Mutating a minibinder against a HlyD family secretion protein

Target, a HlyD family secretion protein from Pseudomonadota: MDWRACSRSPFGPVDVAEVTRGPLAVTIRDEARTRVRDVYLVSAPVAGRLLRVGNRAGERVEAGAVVAVIQPASAVFLDDRSRGESQAAVRAAEAALALARAELEQAESQLAWARTEAQRAETLFASAVASQSALDRARLELRTAAAALDHARAGVSVRQANLEAARVRLVDPSAGSASTRTVSIRAPASGRVLRVLQESEAVVTQGAPLMEIGDPGDIEIVADLLSSDAARVSVGAPVIIDSWGGPPLRGRVRAIEPAGFLKVSALGVEEQRVNVIIDPDDPPAAWRAVGHAYRVEAGVTVWSADSVLRVPVGSLFRDGGRWAVFRVEGGRARLTPVGIGQSDGELTEVRSGLEAGQRVVVYPGQAVSDGGRVRPR

Starting binder: MSERLSELIGRLYDLIERAAAGEDPEEVRRELREVEREVRRLPFEEQHLLRDFIKQVRALLDR

Predicted starting complex, target first:
Amino acid sequence: MDWRACSRSPFGPVDVAEVTRGPLAVTIRDEARTRVRDVYLVSAPVAGRLLRVGNRAGERVEAGAVVAVIQPASAVFLDDRSRGESQAAVRAAEAALALARAELEQAESQLAWARTEAQRAETLFASAVASQSALDRARLELRTAAAALDHARAGVSVRQANLEAARVRLVDPSAGSASTRTVSIRAPASGRVLRVLQESEAVVTQGAPLMEIGDPGDIEIVADLLSSDAARVSVGAPVIIDSWGGPPLRGRVRAIEPAGFLKVSALGVEEQRVNVIIDPDDPPAAWRAVGHAYRVEAGVTVWSADSVLRVPVGSLFRDGGRWAVFRVEGGRARLTPVGIGQSDGELTEVRSGLEAGQRVVVYPGQAVSDGGRVRPR
Amino acid sequence: MSERLSELIGRLYDLIERAAAGEDPEEVRRELREVEREVRRLPFEEQHLLRDFIKQVRALLDR
């Protein structure tokens, strides 16, 4: 008997999708804010009368240039010998700092060179022109240059601290005032004046902020992630920055701060969060339009693979505590257990149970059963 | 500028002086951690302003 005439399915066609091999990436999206990477705060090392602030916002200053002058409120005349020794100590510390800054500049140049060479080696390796050994060598040199830069930064920090300590010893706060003695305050680094916080002659206390110096084009991005999300983020992870007002920009995770903090959500719920620091990963020209303190969106890649088997999430269902799909074979559905992996919310990695080119039913309803007929669209 | 920021700067100058003199390094480390916690309570735009000061104190302690 011709079953075709007797038993036509009353069900409409089902949607099917092909099992494909291709890329898959899992991203975490959250709010982030931009800021100038390094801001050097110029502050009053001693209490006194601020006599002059020599620079205005937007001006360039060189490291060591005098940017403010303070007449201390309470200064003790050291005897001539002790004063000469203290002044000599300050000048020695200034010279040591200048040397450390030169070493930092050299380390920065070396890192820039090593970064360029590593990028070239990666490109050549991807094109099968360079060996794995050449790529590994370039990556090692990059890591070595980065470590040398960290060492040079620590050297600058030590010399800055020694200079500040020497300056404090030049002024003894227990003595009477000497109205002709002044303390020159010098820029700790070259850059632009970002903001002048005390513009006119005034009485200031120790620690009073006077101005901010930095590079307004040298931006970093701070993403405020849930601690559970940050646990999946790795240093070096690719990041896409968007919602800043222009085309998407690329970044990379530089650091994950180890200390979390509590934040109260709009609903009053306490959330534990962690700061993730992201560096630009595009040429500086691409980032020129990005300002300080922008609110942006950061999409941090926490897992990726270039070639995995993928199915739509709508094809997956639970069968007896296991994941399964209905594979389409010969116009019939086959219940097929699968091992799954990562999902980007639309596609899910299939680790076992399927092969590329096979077809699966998407959003199977109750009418789809193992061995049942299906009509693909 | 926040009054809290100025207070923290003054505390950091004190810590630099004590660390340079080698006085009570464990107490200086404890106070530095307290300053670091208080920095997180500053407005976002101010939170990184004290980074260089904190690095200076730490560099002196770790010498």
């Amino acid at each position: 008997m011709d079953w075709r005439a007797c038993s036509r399915s009353p069900f409409g066609p089902v949607d099917v999708a092909e099992v494909t091999r291709g890329p898959l990436a899992v991203t975490i999206r959250d709010e982030a804010r931009t800021r100038v990477r390094d801001v050097y705060l110029v502050s009053a090392p001693v209490a006194g009368r601020l006599l002059r602030v020599g620079n205005r916002a937007g001006e360039r200053v060189e490291a060591g240039a005098v940017v403010a002058v303070i007449q201390p409120a309470s200064a003790v005349f050291l005897d001539d010998r002790s004063r000469g020794e203290s002044q000599a100590a300050v000048r020695a510390a200034e010279a040591a700092l200048a040397l450390a800054r030169a070493e930092l500049e050299q380390a920065e140049s070396q890192l820039a060179w090593a970064r360029t060479e590593a990028q070239r080696a990666e490109t050549l390796f991807a094109s099968a022109v360079a060996s794995q050994s050449a790529l590994d060598r370039a990556r090692l040199e990059l890591r070595t240059a980065a470590a040398a830069l960290d060492h040079a930064r620590a050297g600058v920090s030590v010399r800055q601290a020694n200079l500040e300590a020497a300056r404090v010893r030049l002024v003894d706060p227990s003595a009477g005032s000497a109205s002709t003695r002044t303390v020159s305050i010098r820029a700790p680094a070259s850059g632009r004046v970002l903001r002048v916080l005390q513009e006119s002659e005034a009485v200031v206390t120790q620690g009073a902020p006077l101005m901010e110096i930095g590079d307004p084009g040298d931006i970093e991005i701070v993403a405020d992630l849930l601690s559970s999300d940050a646990a999946r983020v790795s240093v070096g992870a690719p990041v896409i920055i968007d919602s800043w007002g222009g085309p998407p920009l690329r970044g990379r995770v530089r650091a994950i701060e180890p200390a979390g903090f509590l934040k109260v959500s709009a609903l009053g719920v306490e959330e534990q969060r962690v700061n993730v620091i992201i560096d630009p990963d595009d040429p500086p020209a691409a980032w020129r339009a990005v300002g300080h303190a922008y609110r942006v969106e950061a999409g941090v890649t926490v897992w990726s693979a270039d070639s995995v088997l993928r199915v739509p999430v709508g094809s997956l269902f639970r069968d007896g505590g296991r994941w399964a799909v209905f594979r389409v074979e010969g116009g019939r559905a086959r219940l097929t257990p699968v091992g799954i992996g990562q999902s980007d919310g639309e596609l899910t990695e299939v680790r076992s149970g399927l092969e590329a080119g096979q077809r699966v039913v998407v959003y199977p309803g109750q009418a789809v059963s193992d061995g049942g007929r299906v009509r693909p669209r | 500028m926040s009054e809290r920021l100025s207070e923290l700067i003054g505390r950091l100058y004190d810590l630099i002086e004590r660390a340079a003199a080698g006085e009570d390094p464990e107490e200086v480390r404890r106070e530095l951690r307290e300053v670091e916690r208080e920095v997180r309570r500053l407005p976002f735009e101010e939170q990184h302003l004290l980074r260089d000061f904190i690095k200076q104190v730490r560099a002196l302690l770790d010498r």

Nothing was measured at the bench; all structures and effects on binding are a model's predictions.

1. The first round tried Y13H/D14R in binder helix 1. Tyr13 hydrogen-bonded to target Ser43 and lay against Ala44, Pro45, Gln206 and Gly207; Asp14 had no regular partner. With both installed, the binder was predicted to be inferior. It could not be placed reliably, perhaps because histidine covered less of that patch. The starting sequence remained the best design so far.

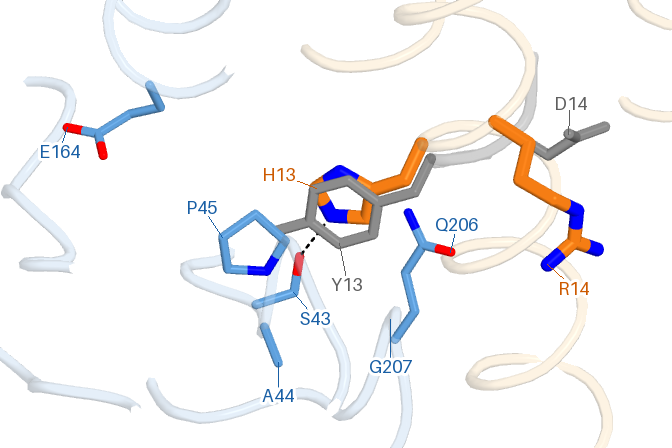
Y13H/D14R beside target Ser43, Pro45 and Gln206, with old side chains gray, new ones orange and target residues blue. Here and below, any dashes link polar atoms that lie close in one sampled model; a bond that most other predictions lack is treated as absent in the text.

2. I16K/R40W changed an isoleucine grazing target Ala161, Glu164 and Ala165, and an arginine skirting target Glu257 and Phe261. Predicted affinity declined, and the pair was dropped. The binding geometry was too uncertain to show why.

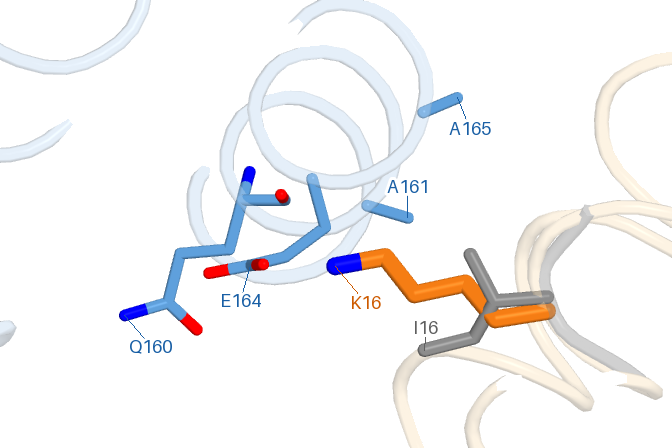
I16K, overlaid on the earlier pose, near target Ala161, Glu164 and Ala165.

3. A20L/D52N altered two light contacts, binder Ala20 with target Ala165 and binder Asp52 with target Tyr40. The modelled interface bound far better, making this the best design so far. Leu20 only brushed target Asn162, while Asn52, in helix 3, settled against target Tyr40 and hydrogen-bonded to the Val39 backbone. An amide can donate a hydrogen bond where aspartate cannot, a plausible advantage, though neither mutation was tried alone.

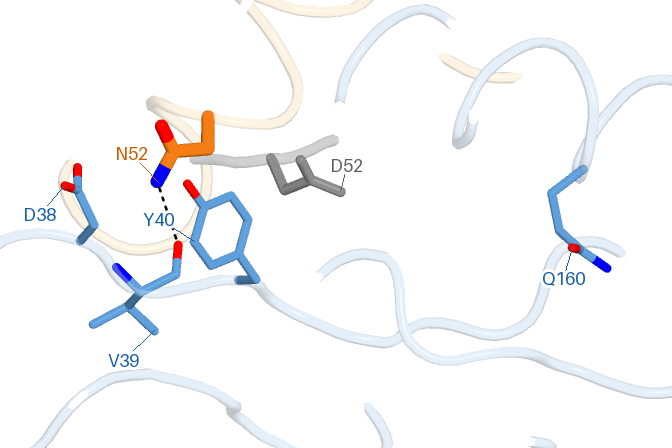
D52N beside target Asp38, Val39 and Tyr40.

4. F44D/N52M replaced that asparagine and a phenylalanine resting on target Arg35, Val222, Glu257, Asn275 and Ile277. The resulting binder was predicted to be far inferior and was discarded. No dependable pose emerged. Aspartate probably suited the partly nonpolar patch poorly, and methionine lacks the amide's hydrogen-bond donor.

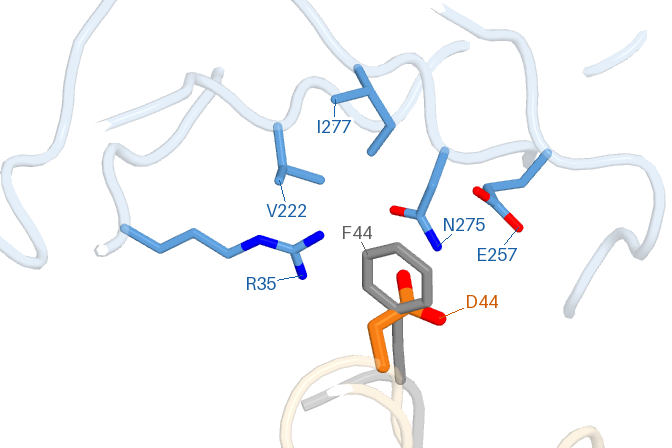
F44D, overlaid on the earlier pose, among target Arg35, Val222 and Ile277.

5. In E45W/H48E, binder Glu45 had only grazed target Arg33, whereas His48 lay against target Arg35, Arg37 and Val39 and hydrogen-bonded to the Val36 and Arg37 backbone. Computed affinity fell steeply, and neither mutation was kept. The placement became uncertain, possibly because glutamate cannot donate to backbone carbonyls as histidine can.

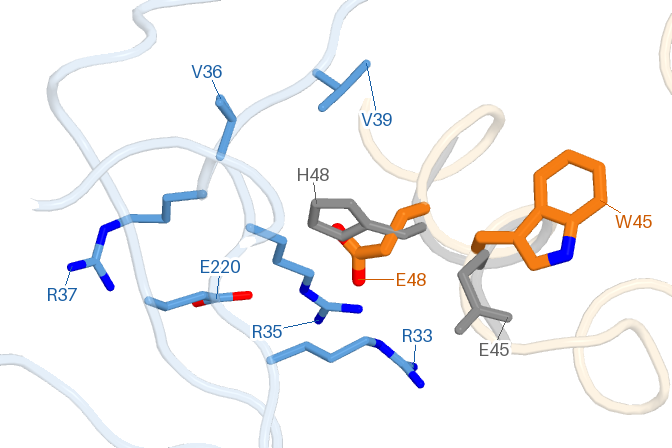
E45W/H48E, overlaid on the earlier pose, near target Arg33, Arg35 and Val36.

6. I9H/L50I changed binder Ile9, seated on target Ser43 and Gly207, and binder Leu50, just reaching target Leu41. This interface was expected to bind far worse and was set aside. It had no clear arrangement; a polar ring may have been a poor substitute for isoleucine's compact hydrocarbon.

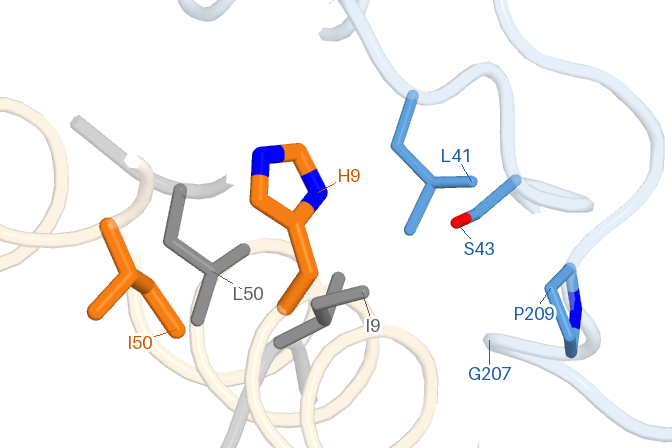
I9H/L50I near target Leu41, Ser43 and Gly207.

7. N52F/Q56A removed two binder amides, one engaging target Val39 and Tyr40, the other touching target Ser157. The model judged this binder far inferior, so it went no further. Its pose was unresolved, but losing the bond to the target backbone seemed a likely cost, as in round 4.

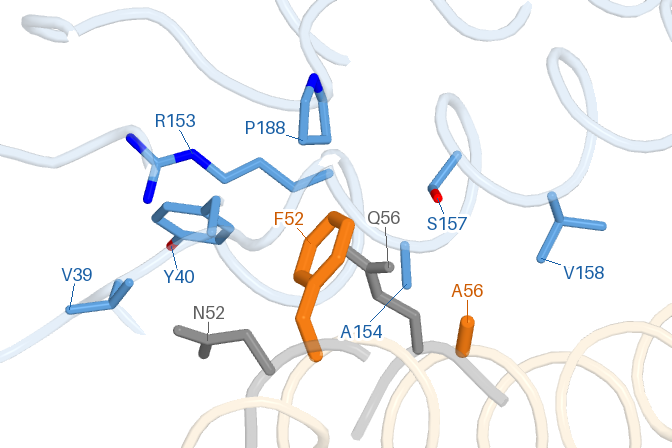
N52F/Q56A, overlaid on the earlier pose, near target Val39, Tyr40 and Ser157.

8. L32F/R63D changed helix 2 and the binder's C-terminus, neither residue having a lasting target contact. Predicted affinity improved, and both were carried forward. Phe32 still had no steady partner, but Asp63 formed a salt bridge with target Arg159. Complementing that positive charge probably helped, although an effect of Phe32 on the binder's fold could not be excluded.

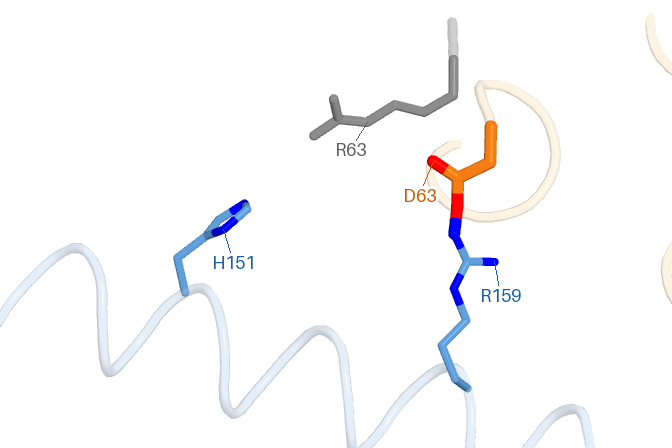
R63D near target His151 and Arg159.

9. I9Y/Y13Q replaced both helix 1 residues that covered target Ser43 and Gly207. The variant was modelled as binding far worse and was dropped. No convincing complex formed; tyrosine may have crowded position 9, while glutamine gave up the ring lying against target Pro45.

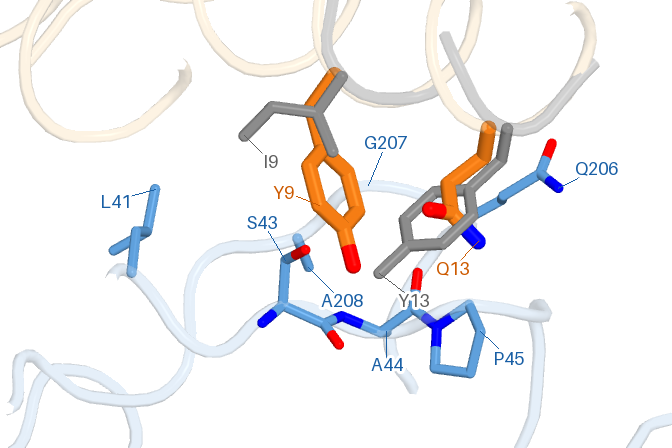
I9Y/Y13Q, overlaid on the earlier pose, near target Ser43, Pro45 and Gly207.

10. S6N/G10H enlarged two small binder residues that skimmed the target loop at Gln206 and Gly207. With these in place, the binder was predicted to be much inferior and was not retained. Its position was ill defined, perhaps because the helix passed too close to that loop to accept more bulk.

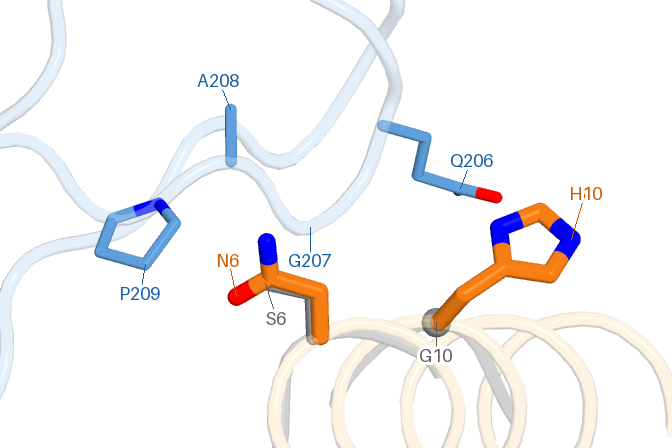
S6N/G10H beside target Gln206, Gly207 and Pro209.

11. L20M/L49A exchanged binder Leu20, by now against target Asn162, and binder Leu49, against target Val39 and Glu212. Computed affinity dropped sharply, and the pair was rejected. Met20 kept its contact, but Ala49 hardly reached its neighbours. Lost packing there was the likelier cause, despite a new salt bridge from binder Glu45 to target Arg33.

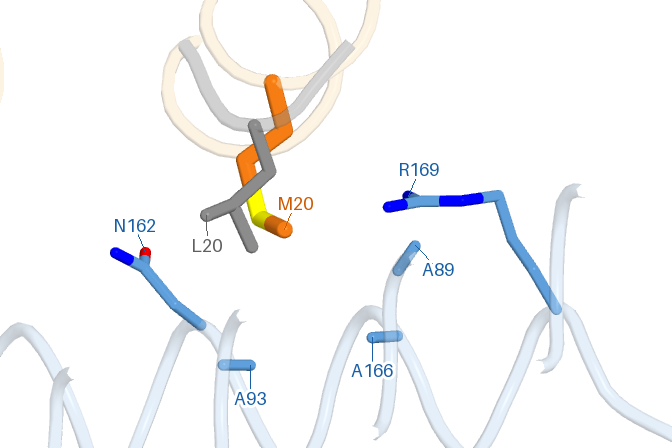
L20M near target Asn162, Ala166 and Arg169.

12. I9Q/N52F changed the isoleucine on target Ser43 and Gly207 and the asparagine on target Val39 and Tyr40. The predicted interface bound far worse, leaving the best design so far unchanged. There was no trustworthy pose, and lost nonpolar packing or the missing backbone bond could each have contributed.

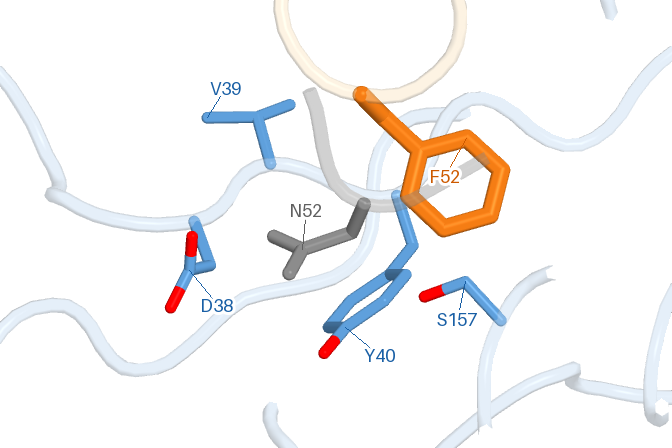
N52F beside target Asp38, Val39 and Tyr40.

13. H48Y/L60E replaced the histidine bonded to the target's Val36 and Arg37 backbone and a leucine touching target Asn162. The binder came out far inferior in the prediction and was discarded. Glu60 gained a salt bridge to target Arg159 and a hydrogen bond to Asn162. Tyr48 kept the Val36 bond but lost Arg37, and binder Phe44 lost target Arg35 and Glu257, suggesting that the larger ring disturbed this end of helix 3.

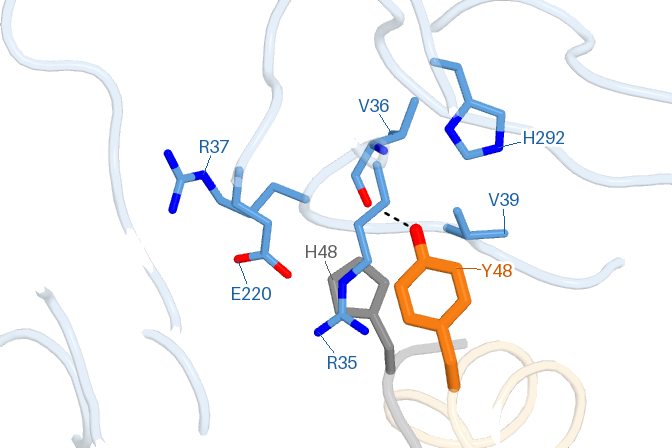
H48Y beside target Arg35, Val36 and Arg37.

14. Y13H/D14R was applied to the best design so far, where Tyr13 retained its original contacts and Asp14 grazed target Gln206. Predicted affinity improved, and both were kept. His13 preserved the bond to target Ser43 and all the packing except Gly207; Arg14 only brushed Gln206. Binder Glu17 gained a hydrogen bond to target Gln206, and binder Ile9 and Leu20 picked up target Leu41 and Ala165, respectively. Since this pair had lost in round 1, the intervening mutations may have let helix 1 settle differently.

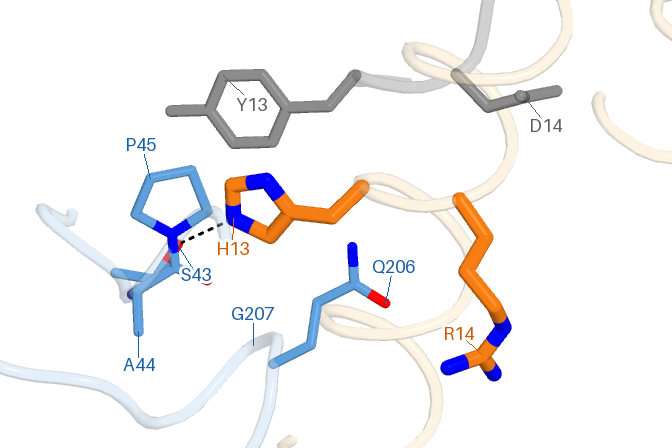
Y13H/D14R beside target Ser43, Pro45 and Gln206.

15. H48W/D63Q changed the histidine holding the target backbone and the aspartate paired with target Arg159. The computed interface bound far worse, and neither was adopted. The binder found no reliable placement. Tryptophan may have been too bulky, and neutral glutamate cannot form the salt bridge.

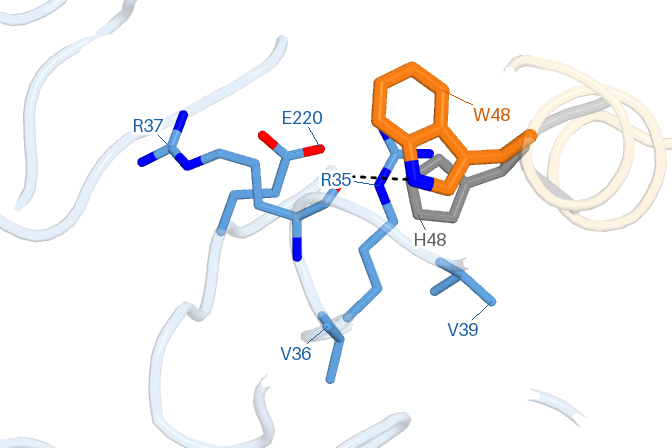
H48W beside target Arg35, Val36 and Arg37.

16. L20W/H48Q replaced that same histidine and the leucine lying on target Ala165, Ala166 and Arg169. This binder was expected to be far inferior and was dropped. Its pose was uncertain; tryptophan might have crowded the target helix, while glutamine offered hydrogen bonding without histidine's rigid ring.

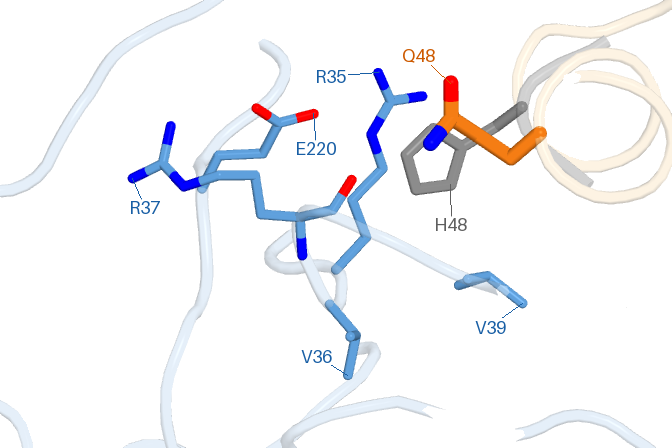
H48Q, overlaid on the earlier pose, near target Arg35, Val36 and Arg37.

17. I9L/A21Q changed binder Ile9, against target Leu41 and Gly207, and binder Ala21, glancing off target Glu85 and Arg169. Modelled affinity declined, so the pair was not kept. Leu9 retained both contacts and added target Ser43, but binder Leu20 lost target Arg169 and binder Gln56 lost its hydrogen bonds to target Asn162. A small shift of the whole binder may have been responsible.

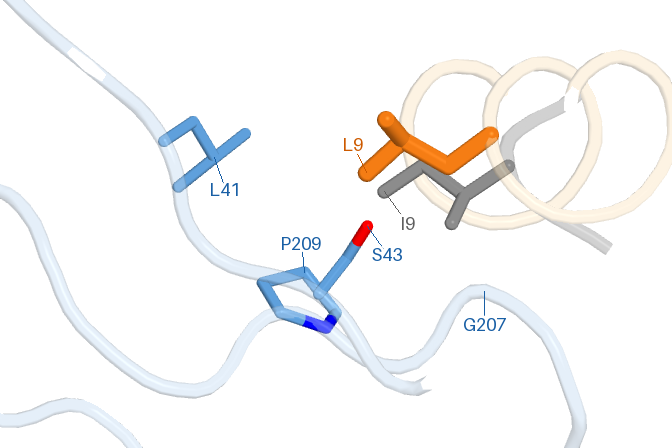
I9L among target Leu41, Ser43 and Gly207.

The best design overall came from round 14. It carried Y13H/D14R/A20L/L32F/D52N/R63D and was predicted to bind far better than the start, with a confidently modelled interface.

Final binder: MSERLSELIGRLHRLIERALAGEDPEEVRREFREVEREVRRLPFEEQHLLRNFIKQVRALLDD

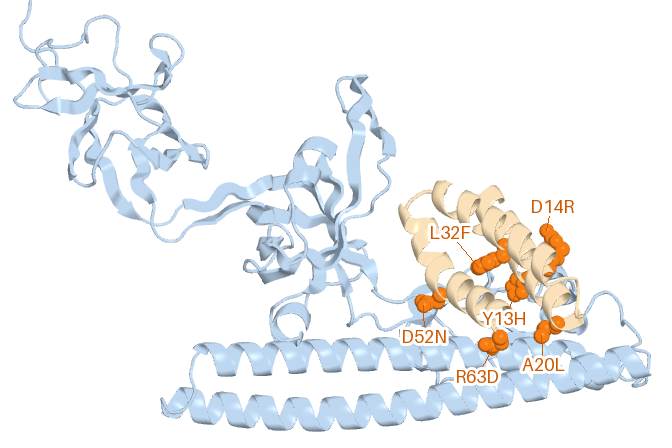
The final complex, with the target pale blue, the binder pale orange and side chains that differ from the start as orange spheres.

On binder helix 3, the predictions favored compact hydrogen-bonding side chains, His48 and Asn52, facing the target backbone from Val36 to Val39. Around them sat aromatic Phe44, aliphatic Leu49 and Arg51, which paired with target Asp38. On helix 1 they favored branched, nonpolar Ile9, small residues at 6 and 10, leucine at 20, and a ring at 13 able to bond to target Ser43, with histidine preferred only in the later background, alongside Arg14. An acidic binder C-terminus suited target Arg159.

The predictions disfavored every variant that replaced binder Ile9, Phe44, His48 or Asn52, shortened Leu49, or added bulk at 6 and 10, even when new salt bridges appeared elsewhere. Because all mutations came in pairs, these preferences for individual positions remain inferences.